Substitutions in a minibinder against a GCN5-related N-acetyltransferase

The target was a GCN5-related N-acetyltransferase from Actinomycetes, or possibly one domain of it. Its site was made mostly of loops, with contributions from a strand and a helix.

Target sequence: MEPVELAAGELRLRPWREDDADEVLVVQQDPEIRLWAGGVSSRDEAVALLRRLRGQEGRVSWAVTDTSSGALLGSVSVHSIRPAQGNAQIGYWTVPAARGRAVAARAVDAACRWAFATVPLERVELCHAVENAASGRVAGKAGFTLEGRLRRSYRYGDGVRHDELLWARLADDPAPDLGSRR

The starting design was a helical minibinder of 65 residues: MTPREQLIAAGNAMYRRAELTGDREAFEKDRKELKKAVDALGDPRLELLFELYVADIRAQLARNQ

Computed backbone of the complex, before any changes:
Amino acid sequence: MEPVELAAGELRLRPWREDDADEVLVVQQDPEIRLWAGGVSSRDEAVALLRRLRGQEGRVSWAVTDTSSGALLGSVSVHSIRPAQGNAQIGYWTVPAARGRAVAARAVDAACRWAFATVPLERVELCHAVENAASGRVAGKAGFTLEGRLRRSYRYGDGVRHDELLWARLADDPAPDLGSRR
Amino acid sequence: MTPREQLIAAGNAMYRRAELTGDREAFEKDRKELKKAVDALGDPRLELLFELYVADIRAQLARNQ
Repeated sequence: MEPVELAAGELRLRPWREDDADEVLVVQQDPEIRLWAGGVSSRDEAVALLRRLRGQEGRVSWAVTDTSSGALLGSVSVHSIRPAQGNAQIGYWTVPAARGRAVAARAVDAACRWAFATVPLERVELCHAVENAASGRVAGKAGFTLEGRLRRSYRYGDGVRHDELLWARLADDPAPDLGSRR
Repeated sequence: MTPREQLIAAGNAMYRRAELTGDREAFEKDRKELKKAVDALGDPRLELLFELYVADIRAQLARNQ
């Protein structure tokens, strides 16, 4: 399902486009993306991924770009959206050149603010492998509260089921202050 | 009630009816009627919320088979 464009400081969260496929293929060769977020191995797979991100029911996904240069910095998705139950999940990845937790945290926060304003959500969840400590720092900066450890709850790109940390952000939680507001 | 509040109430009612009955034909009738009302508002955010409700209900009906 296609989102509206969002602004997040120096970031632009925009709808994915078909012509993003070549750049997605290149950036998803990164070992960290392949390990924790999954990665495409061919242009055909990149095209299929973009069709899913643009069209899958119960999902809204953005390309995260630098507003001034237009460079692709990552992806953020709100998915498993359950309006009647009032919950959803959020996932993201960033390119190596954009890795600073402020980029990911700002994108996640912007997507959460959009989700709470648009959908009658009470709760958004974020899970990450325990070994992916950077994602825990992103969750904390994006206003999520740690709730627990899930034992071997997801199989990642190394073929291993990892323990995950479960974080949640509630609609009535204080929104984080990520600086650089205009 | 705002249009958003009206849509939430209608979407939740449509969800509860589909959950209780499992009736796909009744759901499609409800969906078509609500879609007309949502389309008349011309608000892309409400159109998206409507489709998210529809996706959730369809997934629930598939699980209940």

The binder's third helix made most of the contacts, reaching target M1, E57, G58, V60, I81 to A84, W114, V119 and P120, with support from its first helix. All structures and binding outcomes here were computed, and none was measured.

1. The first candidate combined E to T at position 47, E to N at 51 and N to M at 64, and was predicted to improve binding. Binder N51 lay against target M1 as the glutamate had, while positions 47 and 64 made no lasting contact. Binder R58 lost its salt bridge to target E57, so the contacts did not explain the gain. This became the running best.

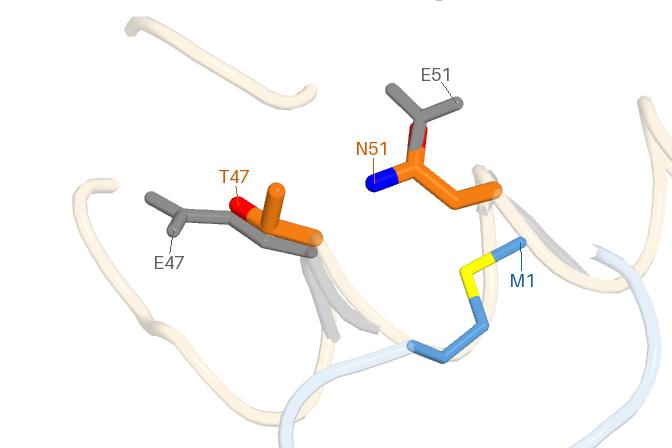
E to N at 51 and E to T at 47 with target M1, showing old side chains in gray, new ones in orange and target residues in blue. Here and below, any dashes link polar atoms that lie close in one sampled model; some don't hold up in repeat predictions, and the text doesn't count them.

2. R to M at position 4, Y to I at 53 and D to Y at 56 were predicted to impair binding severely, leaving no reliable docked structure. Binder R4 had hydrogen-bonded to the backbone of target A117, Y53 had covered target P83 and A84, and D56 had formed a salt bridge with target R82 and a hydrogen bond to the A84 backbone. Any of these losses could have mattered.

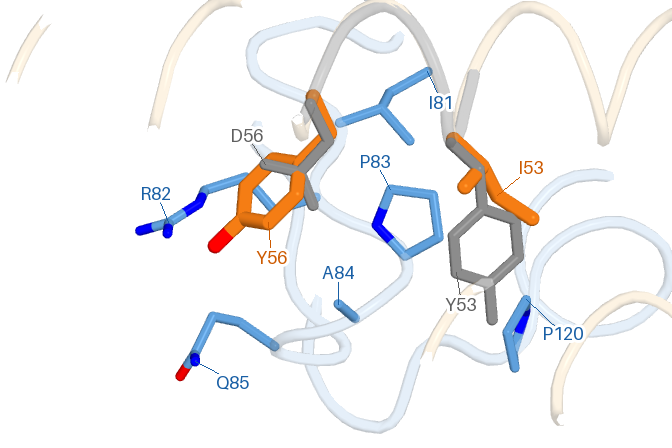
D to Y at 56 and Y to I at 53, laid onto the earlier pose, with target I81 to Q85 and P120.

3. With L to W at position 52, predicted binding fell sharply and the binder could not be placed with confidence. The leucine had nestled among target M1, G58 and I81, a space probably ill suited to a large, rigid indole.

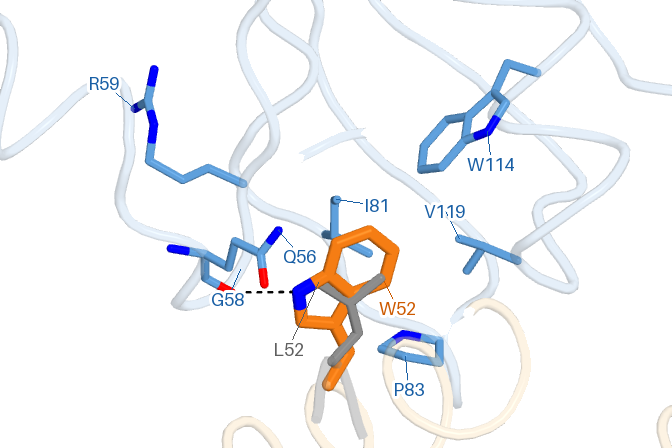
L to W at 52, with target residues including G58, I81, P83 and W114.

4. A to I at position 37 and A to S at 59 left predicted binding about the same. Neither position engaged the target before or after, and the running best stood.

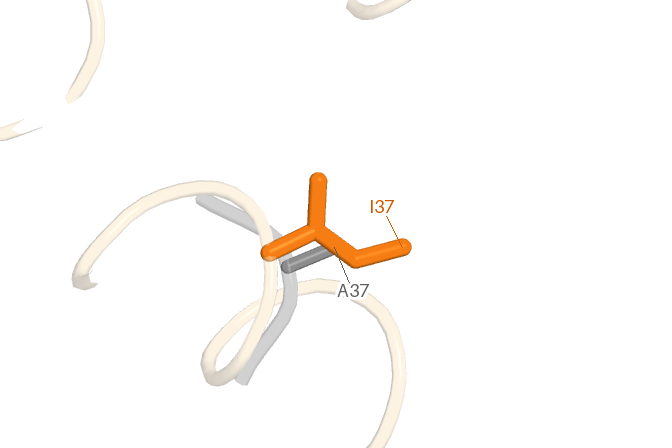
A to I at 37, with no target residue close enough to draw.

5. Y to S at position 15 and L to E at 20, both in the first helix, were predicted to improve binding. Binder Y15 had hydrogen-bonded to target R82 and rested on A84, whereas serine only grazed A84. Position 20 stayed clear of the target, where a charged side chain might suit the solvent better than leucine, although neither substitution was tested alone. Both were carried forward.

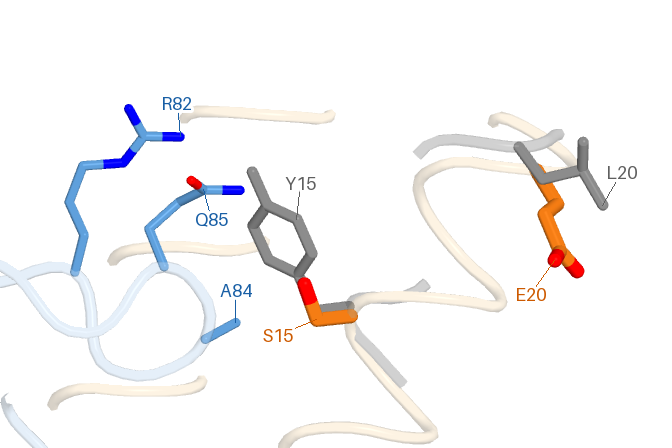
Y to S at 15 and L to E at 20, with target R82, A84 and Q85.

6. Q to L at position 6, E to L at 20 and N to E at 51 were predicted to impair binding. Position 51 still touched target M1 and the other two remained out of contact. The candidate reversed parts of both earlier gains, but the contacts offered no explanation.

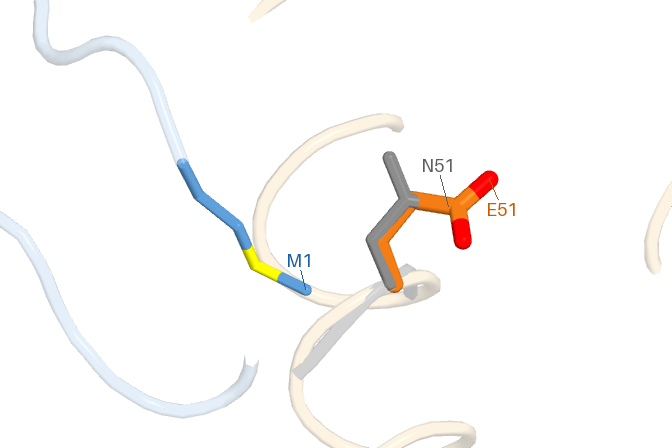
N to E at 51, with target M1.

7. Substituting R to E at position 45 weakened predicted binding. The arginine had only brushed target T118, while glutamate packed against target V4 and T118 and hydrogen-bonded to W114. Binder R4 also gained a hydrogen bond to the target T118 backbone, but binder L49 left target P120. Perhaps that nonpolar contact was worth more than the new polar ones.

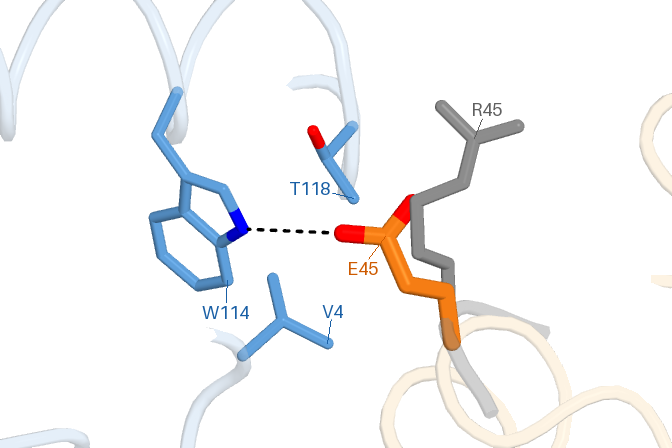
R to E at 45, with target V4, W114 and T118.

8. L to W at position 52, now on the newer running best, was predicted to impair binding greatly. This time tryptophan was modelled against target G58, V60, I81, P83, W114 and V119, with a hydrogen bond to the Q56 backbone. Binder positions 51 and 52 both lost target M1, while binder T47 picked it up and L49 reached target P83. The ring seemed to make room by shifting the helix.

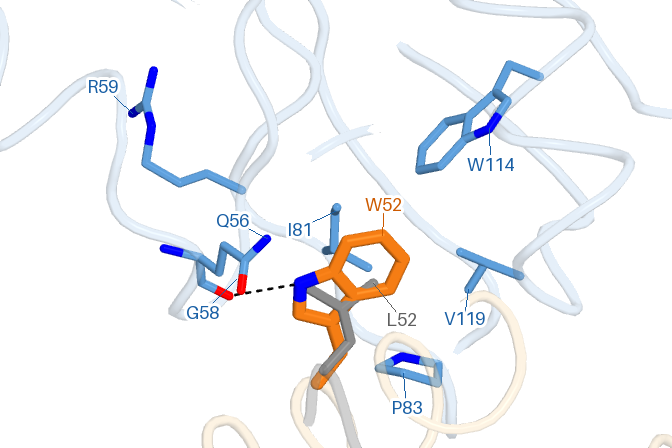
L to W at 52, with target residues including Q56, G58, I81, W114 and V119.

9. A large loss of predicted binding followed Y to Q at position 53. Glutamine kept target P83 but lost A84, and binder L49 slipped off target P120. A hydrogen bond from binder D56 to the target A84 backbone did not compensate. Tyrosine's broad ring probably covered the proline and alanine better than a flexible amide could.

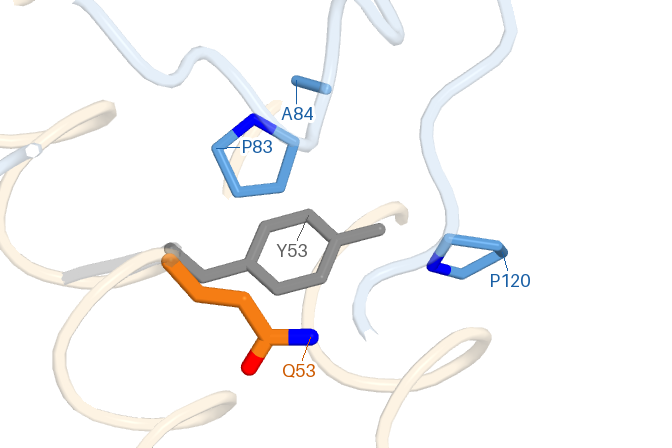
Y to Q at 53, with target P83, A84 and P120.

10. N to Q at position 12 with L to Q at 52 was predicted to impair binding badly, and no dependable pose emerged. Binder N12 had only skimmed target P83 and A84, so the likelier cause was a polar amide in the leucine's largely nonpolar seat.

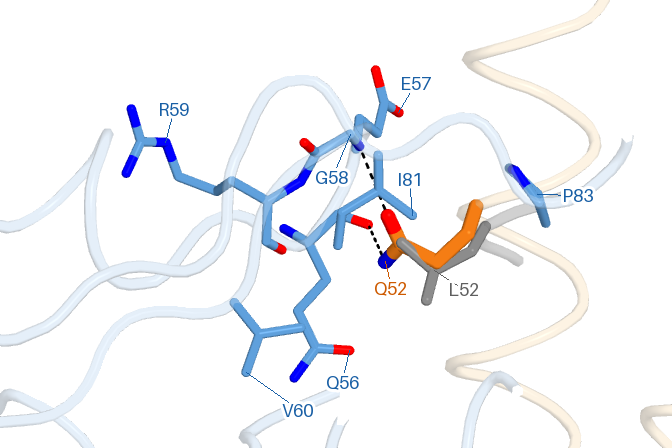
L to Q at 52, with target Q56 to V60, I81 and P83.

11. R to K at position 63 was predicted to improve binding. The arginine had sat close to target R82, positive charge beside positive charge. Lysine, although also positive, made no sustained contact, and binder Q60 now packed against target R82. Relief of repulsion was a plausible reason, and this became the running best.

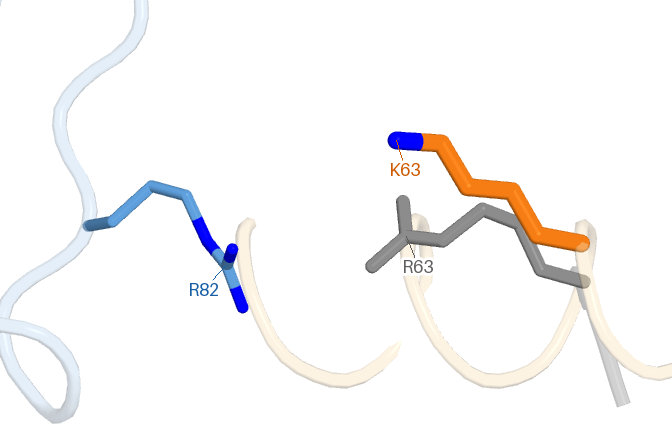
R to K at 63, with target R82.

12. Pairing L to K at position 52 with Y to L at 53 made predicted binding far worse, with no trustworthy placement. A charge replaced the leucine that had met target M1, G58 and I81, and the ring over target P83 and A84 was removed. Either could have been enough.

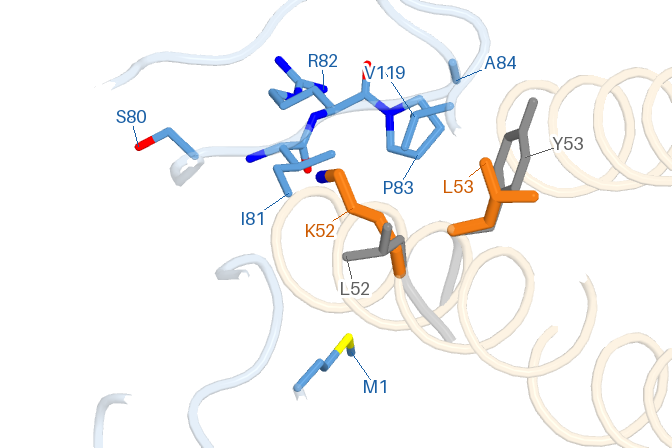
L to K at 52 and Y to L at 53, laid onto the earlier pose, with target M1, S80 to A84 and V119.

13. P to R at position 3 and E to I at 20 were predicted to impair binding. Neither position contacted the target, and binder E19 even gained a salt bridge to target R82, so the contacts left the loss unexplained. As in candidate 6, a nonpolar residue at 20 accompanied a decline, but never as the only substitution.

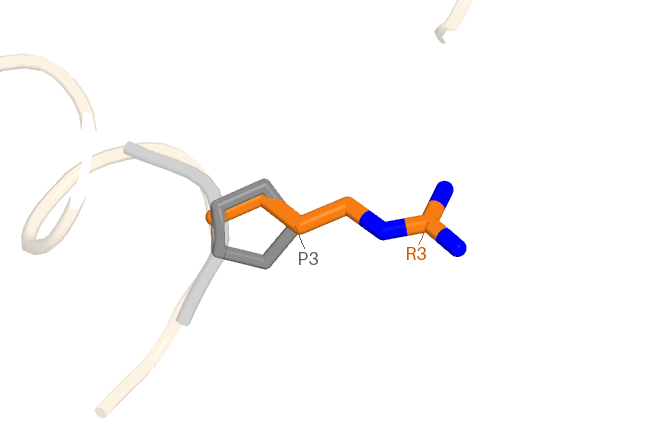
P to R at 3, with no target residue close enough to draw.

14. For N to G at position 12 and L to E at 49, predicted binding dropped steeply and the docking was uncertain. Binder L49 had lain on target V119 and P120, a nonpolar surface with little to offer a carboxylate. Glycine may also have loosened the first helix.

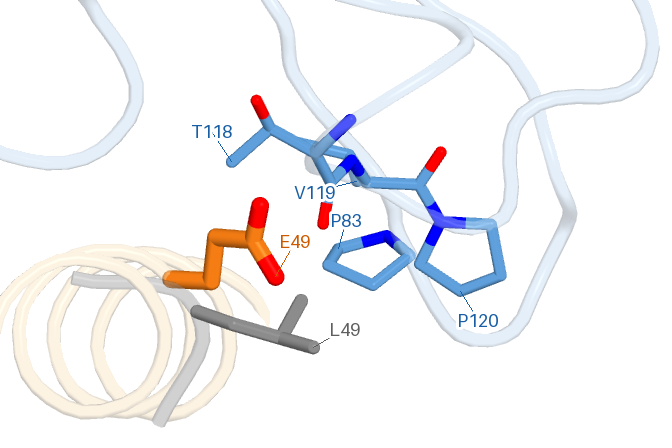
L to E at 49, laid onto the earlier pose, with target P83, T118, V119 and P120.

15. I to M at position 8, L to V at 52 and A to S at 55 were predicted to impair binding heavily. Binder M8 and S55 kept their target partners, P120 and E57 respectively. Valine retained target M1 and I81 but traded G58 for P83, and binder L49 lost target P120. The shorter, branched side chain may have seated the helix differently, although its effect was not isolated.

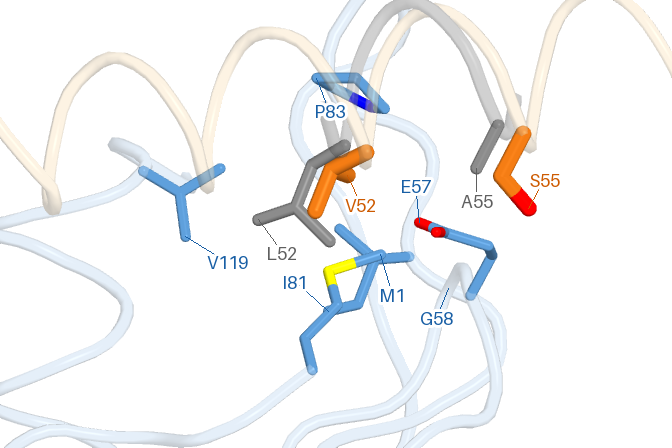
L to V at 52 and A to S at 55, with target M1, E57, G58, I81, P83 and V119.

16. S to G at position 15, Y to H at 53 and R to D at 58 greatly reduced predicted binding. Positions 15 and 58 gave up faint contacts with target A84 and E57. Histidine, like glutamine earlier, held target P83 but not A84. Binder N12 and L52 gained target A84 and V119 respectively, while binder L49 lost target P120 and N51 lost M1. The resemblance to candidate 9 suggested that a smaller, more polar ring could not stand in for tyrosine.

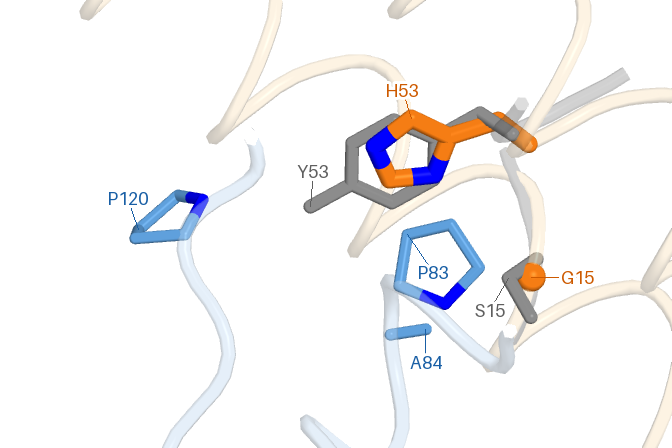
Y to H at 53 and S to G at 15, with target P83, A84 and P120.

17. L to F at position 48 and N to Y at 51 were predicted to impair binding. Phenylalanine added target V60 to the leucine's contacts with M1 and W114, but tyrosine hardly reached target M1, and binder L52 lost target G58. The extra bulk may have nudged the helix out of place.

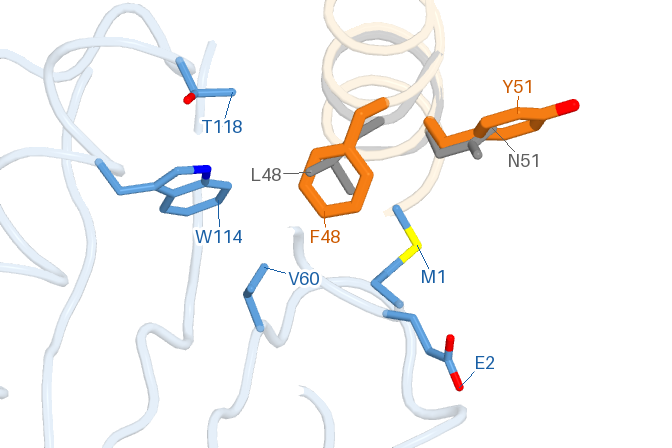
L to F at 48 and N to Y at 51, with target M1, E2, V60, W114 and T118.

18. D to I at position 56 and R to D at 58 brought a severe predicted loss, with no credible bound model. Binder D56 had packed on target R82 and P83 and paired with the arginine's charge, which isoleucine could not do. Aspartate at 58 may also have been repelled by target E57.

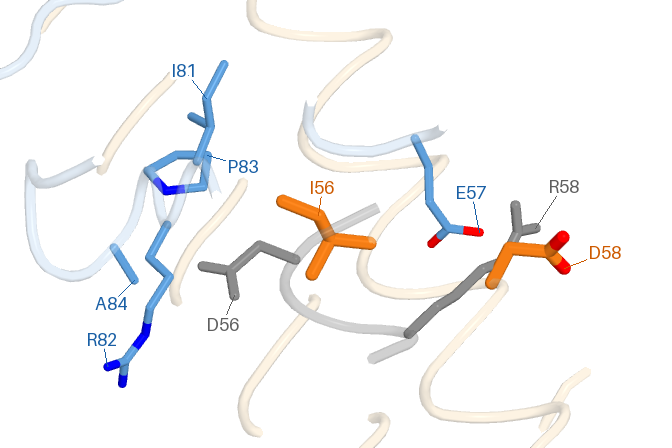
D to I at 56 and R to D at 58, with target E57 and I81 to A84.

The best design overall was candidate 11, which carried S15, E20, T47, N51, K63 and M64. It had a confidently modelled interface and was predicted to bind far better than the start.

Final sequence: MTPREQLIAAGNAMSRRAEETGDREAFEKDRKELKKAVDALGDPRLTLLFNLYVADIRAQLAKMQ

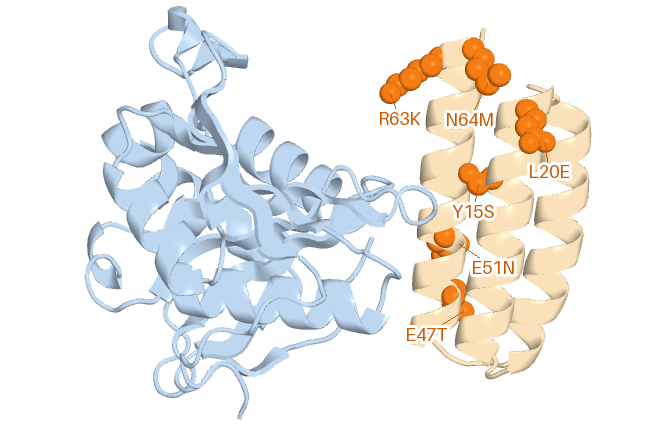
The final complex, with the target pale blue, the binder pale orange and side chains that differ from the start as orange spheres.

For this target, the predictions favored a helix presenting medium-sized nonpolar side chains: L48 against target M1 and W114, L49 against target V119 and P120, and L52 among target M1, G58 and I81. Beside these they favored tyrosine at 53 over target P83 and A84, and an acidic residue at 56 facing target R82. Binder R4 and I8 added contacts with target A117 and P120, and N51, A55 and Q60 lined the edges. The evidence against tryptophan at 52 and glutamine at 53 was direct, whereas that for positions 48, 49 and 56 came from combined substitutions.

The predictions argued against bulkier, shorter or polar residues at 52, charge at 49, glutamate at 45 and arginine at 63 beside target R82. Extra contacts were no guarantee of better predicted binding, and every gain left the central side chains unchanged while adjusting those around them.